# Mutating a nanobody against a LuxR-related regulator

A tyrosine, with its aromatic ring and hydroxyl, occupies a loop beside a largely helical, charged site on the target, a LuxR C-terminal-related transcriptional regulator from Priestia. The binder was a nanobody. All structures and binding outcomes here were computed, and none was measured in an assay.

Target sequence: MDQTEKLLIGIENVLSIASELVDEVSRLKDVEEECRILKEKLFLKQFSKAEKEVFALALDGHSISEMQEILYKAKDTIKMQRRSILQKLNASSMSEAVQQFKNIS

Starting nanobody: EVQLVESGGGLVQAGGSLRLSCVASGIDIDDDLLAWYRQPPGNERDWVATIHGDNTAYADSVKGRFTVSRDNAKNTLYLQMNSLEPEDTATYYCWDATDAIWGQGTLVTVSS

Backbone model:
């Protein structure tokens, strides 16, 4: 076997290993995404349905006034729900609460 | 079993229109806070539009072009997308925020 053939066999082996690694990385990324979705679901499960709605709008950057319009609720009701969310998360602000959610990964 | 299933995605030319559907089963979406999100290739998931009752809200990038709606009798959420641009290319997901359930996604590709 000449040196060109040995080099080509070596290159083919490296490419085969690289291909297998790419496939495994792809599979691990899929599993990682599923895990993130489950963690997000567990995080939100501690909230009531009404609290989930307020939290979802906070994630999207809505002001309290916008939340009043979207949810058709009084300002004091939304403030109470925000306070309950913060207490459940032991967070000092809604910004901190949103960051805890975004750090799930 | 509870699930949300999106459909209506596909390939469309810039300036074109598509209507996405999200059919809920196992839950009733009446009075739920519902939303559309999208994830462009290689990017994070972005909020697109929200509906609760008759109240709607839209991301700035889609205002005037997209309309969210729902049909409670069909247990279905819709997203009408007009004047599509290549930057609208993404996987679109429906979300029931009240019950914390995601759909599986439908791919929209907007070409030149």

Numbering runs sequentially along each chain and follows no antibody scheme. Every mutation was made in the binder, and each mutant was compared with the current lead, initially the starting design.

## H52Y and A57L

The predicted binding call for H52Y with A57L was essentially no change. In CDR2, Y52 lost the histidine's hydrogen bond to the target's I70 backbone but added target Y72 to its packing partners. The new leucine packed against target H62 and I70, which alanine had only grazed. Gains and losses may have cancelled, and the starting design remained the current lead.

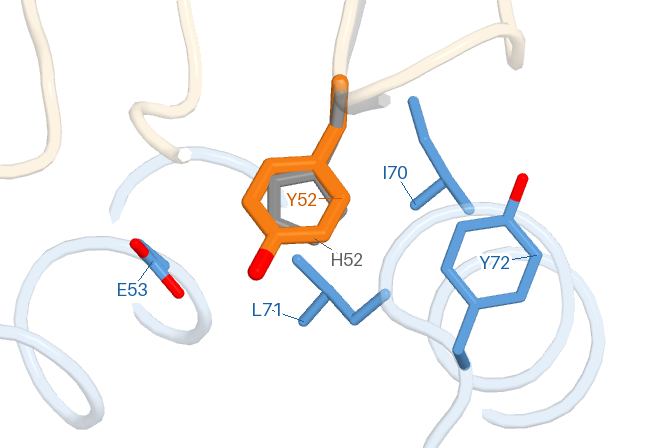
H52Y beside target E53, I70, L71 and Y72, with the old side chain gray, the new one orange and target residues blue. In every panel, a dashed line is a polar contact in that particular model; the text counts only contacts that most of the models share.

## D31S and T98L

Predicted affinity after D31S and T98L was greatly reduced, and no reliable complex emerged. Binder D31, in CDR1, had scarcely reached target E53, whereas T98, in CDR3, had packed against target K49 and E53 and hydrogen-bonded to the latter. Leucine's side chain cannot make that bond, although either mutation could have been responsible.

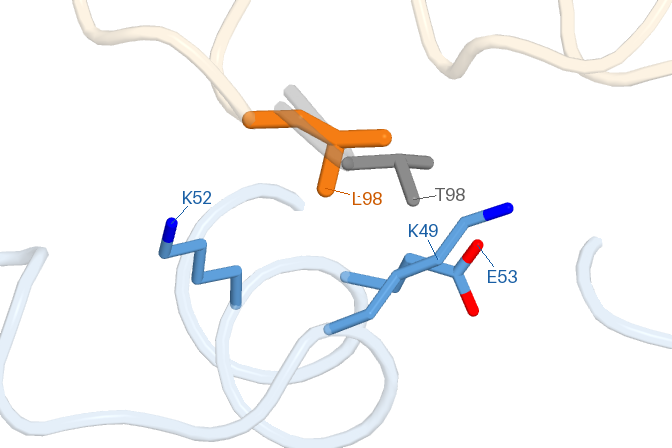
T98L with target K49, K52 and E53.

## L33V

For the L33V mutant, binding was predicted to deteriorate sharply. The CDR1 leucine had rested against target E53 and L57, and with valine the model could not place the binder confidently. The shorter side chain perhaps failed to reach that surface.

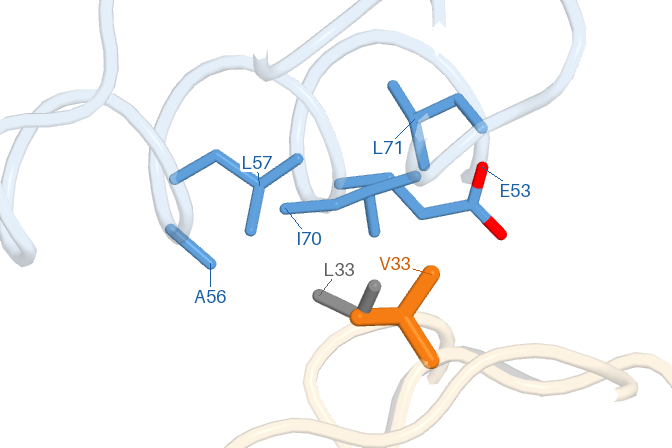
L33V among target E53, A56, L57, I70 and L71.

## A97Q

The computed call for A97Q was a large loss, with no dependable binding geometry. This CDR3 alanine had only brushed target K52 and A56, but light contact need not mean spare room. Glutamine may have been too bulky.

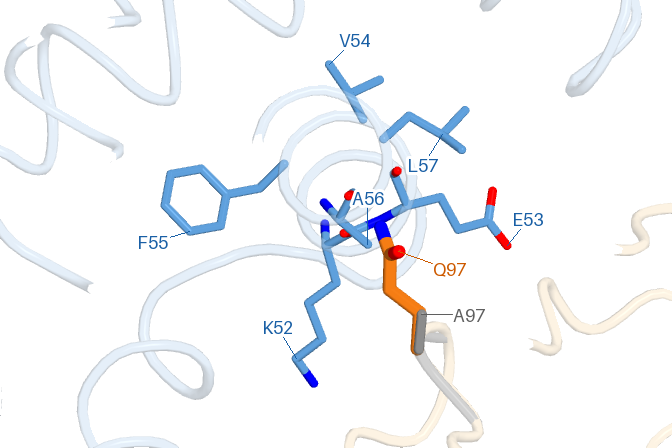
A97Q, overlaid on the earlier design's pose, near target K52, E53, A56 and L57.

## L33I

Modelled affinity after L33I fell steeply, and the binder's placement became uncertain. Isoleucine matches leucine in size but, like valine, branches at the beta carbon. Packing against target E53 and L57 therefore seemed to depend on leucine's shape as well as its hydrophobicity.

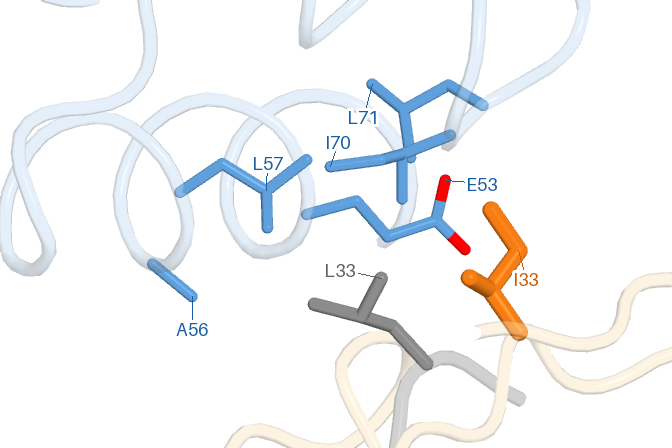
L33I among target E53, A56, L57, I70 and L71.

## T98E

For T98E, binding was expected to weaken greatly, and no convincing complex formed. Glutamate might in principle pair with target K49, but it replaced a hydrogen-bond donor to target E53 with a longer, negatively charged group. Repulsion and poor fit were both plausible.

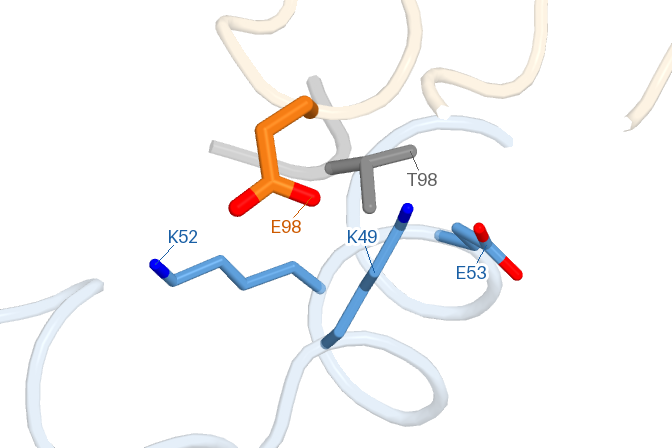
T98E with target K49, K52 and E53.

## N55S and D99N

The predicted call for N55S with D99N was a gain. In CDR2, serine retained asparagine's hydrogen bond to the target's E69 backbone and its packing on I70. It gave up the bond to the I70 backbone but formed two with target Y72, one involving backbone. In CDR3, D99N turned a salt bridge with target K49 into a hydrogen bond. The contributions could not be separated, and both mutations entered the current lead.

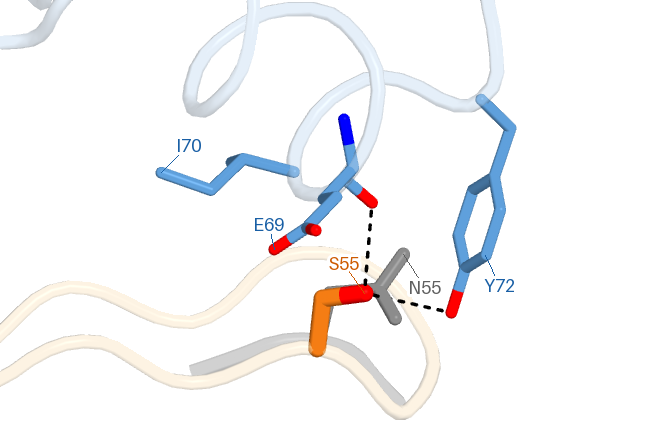
N55S beside target E69, I70 and Y72.

## A97V and T98G

Computed affinity after A97V and T98G was much lower. Valine gained packing on target E53, but glycine lost threonine's hydrogen bond and close packing. Binder N99 also let go of target K49, and binder A100 of target L44. Despite a new backbone hydrogen bond between binder H52 and target Y72, the pair appeared to have loosened CDR3.

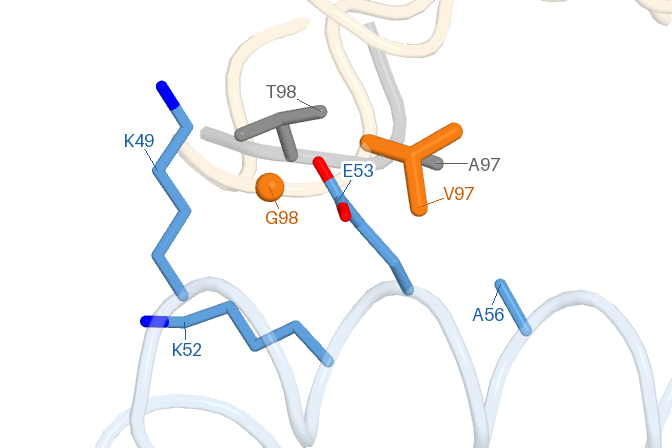
T98G and A97V with target K49, K52, E53 and A56.

## A57L

For A57L alone, binding was predicted to improve. Where alanine had hardly made contact, leucine packed against target H62, E66 and I70, and binder H52 gained a backbone hydrogen bond to target Y72. Leucine apparently filled unused space, a benefit that H52Y may earlier have masked. This mutant became the current lead.

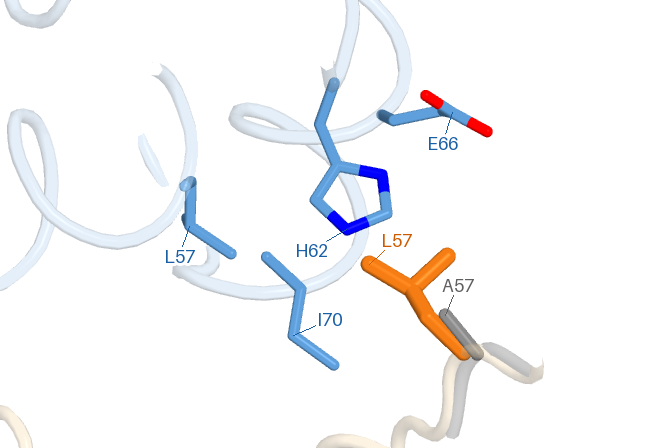
Binder A57L facing target L57, H62, E66 and I70.

## L57G

The modelled call for L57G was a heavy loss. Glycine kept no lasting contact with the target, and binder H52 lost both its packing and its backbone hydrogen bond with target Y72. The leucine thus seemed to support neighbouring CDR2 contacts too.

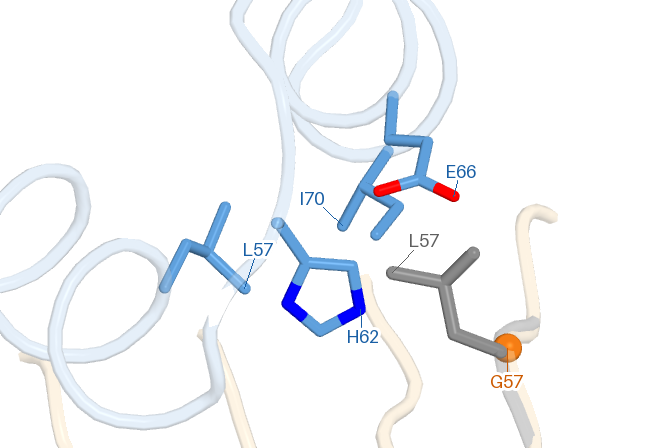
Binder L57G facing target L57, H62, E66 and I70.

## L33F and L57I

Predicted affinity after L33F and L57I dropped sharply, leaving no trustworthy complex. Binder L33 had packed against target E53, L57 and L71, and binder L57 against target H62, E66 and I70. A poorly fitting ring would agree with the earlier sensitivity of position 33, but isoleucine may also have contributed.

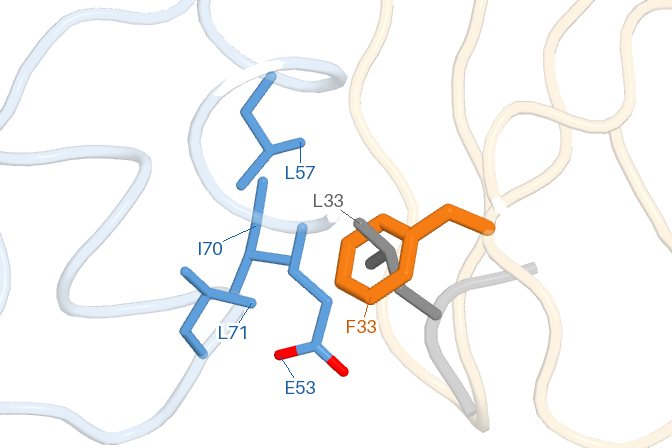
L33F among target E53, L57, I70 and L71.

## G53L and T98H

For G53L with T98H, binding was expected to deteriorate. The CDR2 leucine packed on target Y72, which glycine had barely reached. Histidine preserved threonine's contacts and added a backbone hydrogen bond to target K52, while binder D31 formed a salt bridge with target K49. However, binder L33 lost target L71, binder R45 its salt bridge with target E33, and binder H52 its backbone bond with target Y72. The larger side chains may have shifted the interface.

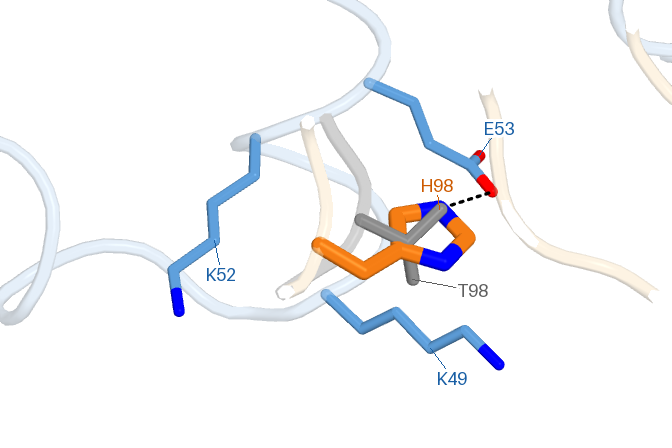
T98H with target K49, K52 and E53.

## I51D

The computed call for I51D was a large loss. The CDR2 isoleucine had only skimmed target I70. Aspartate made no stable contact, and binder S55 lost a hydrogen bond to target Y72. Position 51 usually faces the nanobody core, so a charge there may have disturbed the loop.

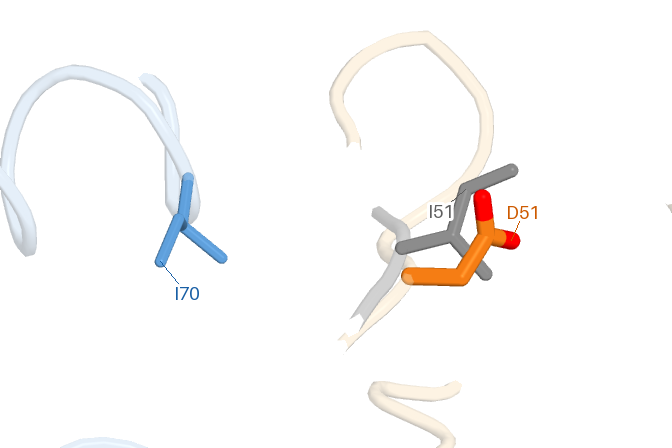
I51D near target I70.

## W95Y

Modelled affinity after W95Y improved. At the base of CDR3, tryptophan had packed on target L44, whereas tyrosine only grazed it, and binder S55 lost its bond to the target's E69 backbone. These contacts did not explain the gain. W95Y joined the current lead.

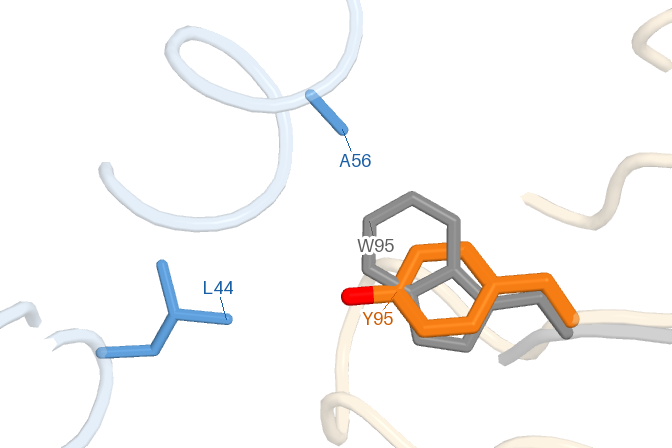
W95Y near target L44 and A56.

## D54P and S55L

For D54P with S55L, binding was predicted to deteriorate severely, and the complex could not be modelled with confidence. Both original CDR2 residues had hydrogen-bonded to target Y72. Proline restricts the backbone and lacks an amide hydrogen, while leucine lacks serine's hydroxyl, so either could have disrupted the network.

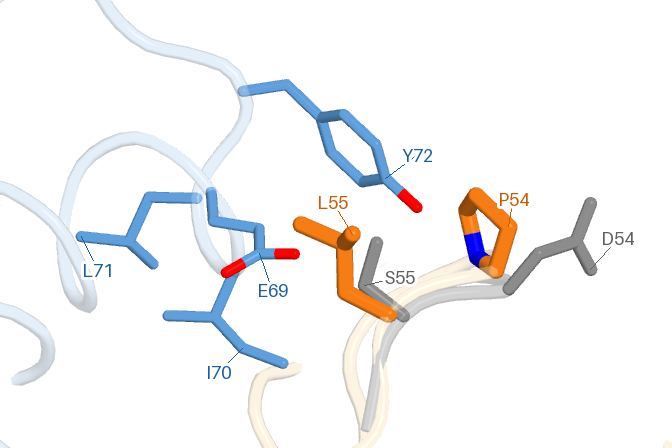
S55L and D54P, overlaid on the earlier design's pose, beside target E69, I70, L71 and Y72.

## Y95I

The predicted call for Y95I was a loss. Tyrosine's faint contact with target L44 disappeared, although binder R45 gained a salt bridge with target E40. With tyrosine ahead of both tryptophan and isoleucine, a medium-sized aromatic ring may have suited the loop's base.

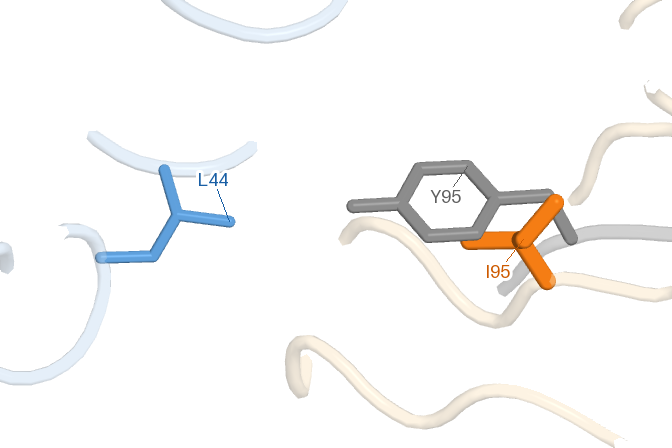
Y95I near target L44.

## T98N

Computed affinity after T98N was greatly reduced, with no settled placement of the binder. Asparagine can donate hydrogen bonds, yet it did not stand in for threonine against target K49 and E53. Geometry probably mattered alongside polarity.

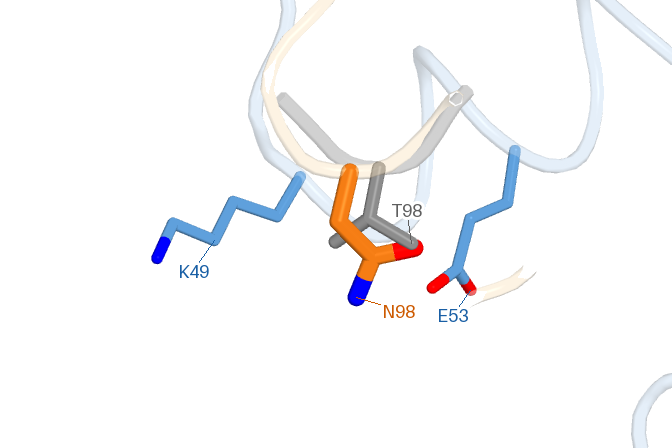
T98N, overlaid on the earlier design's pose, with target K49 and E53.

## S55N and L57Y

For S55N with L57Y, binding was expected to weaken. Tyrosine kept leucine's packing on target H62 and I70, reached E66 and hydrogen-bonded to E69. Asparagine packed on and hydrogen-bonded to target Y72 and bonded to the E69 backbone, but lost serine's I70 packing and backbone bond with Y72. Those losses may have outweighed the additions, though neither mutation was isolated.

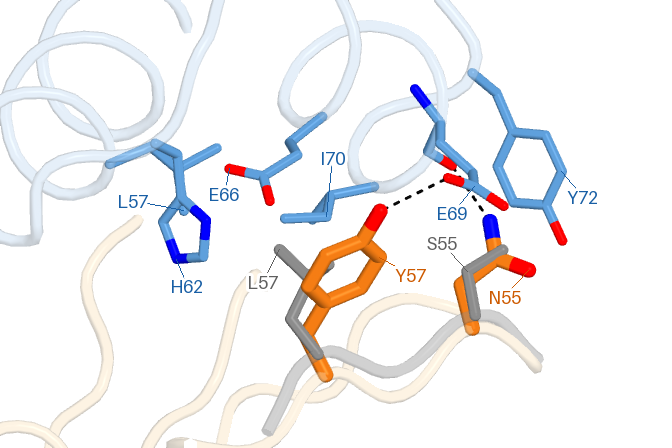
Binder S55N and L57Y with target L57, H62, E66, E69, I70 and Y72.

## The final design

The best design carried N55S, A57L, W95Y and D99N. It was predicted to bind far better than the starting nanobody, with a confidently modelled interface.

Final sequence: EVQLVESGGGLVQAGGSLRLSCVASGIDIDDDLLAWYRQPPGNERDWVATIHGDSTLYADSVKGRFTVSRDNAKNTLYLQMNSLEPEDTATYYCYDATNAIWGQGTLVTVSS

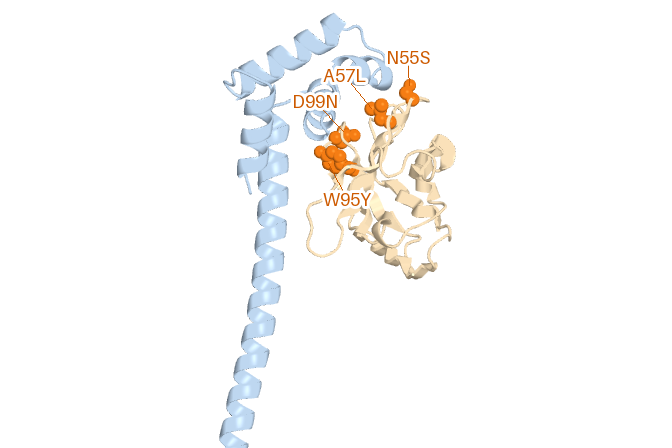
The final complex, with the target pale blue, the binder pale orange and side chains that differ from the start as orange spheres.

## What the predictions favored

Along the target's I70, L71 and Y72, the predictions favored a hydrogen-bonding CDR2 with H52, D54 and a small serine at 55, although serine's gain came together with D99N. Leucine at binder position 57 covered target H62 and I70. Framework Y37 and W47 met target D60, with W47 also against H62, but neither was varied.

Two binder positions appeared especially shape-sensitive: L33, against target E53, L57 and L71, and T98, packing on target K49 and hydrogen-bonding to E53. Every mutant that altered either was predicted to bind less well. Nearby, the favored design had alanine at 97, tyrosine at 95, a neutral N99 bonded to target K49, and A100 against target L44 and K52.

The predictions argued against beta-branching at binder position 33, a charge at 51, glycine at 57, isoleucine at 95, glutamine at 97, and glutamate or asparagine at 98. Overall, they favored well-fitted side chains that preserved neighbouring contacts, and extra contacts alone did not guarantee a gain.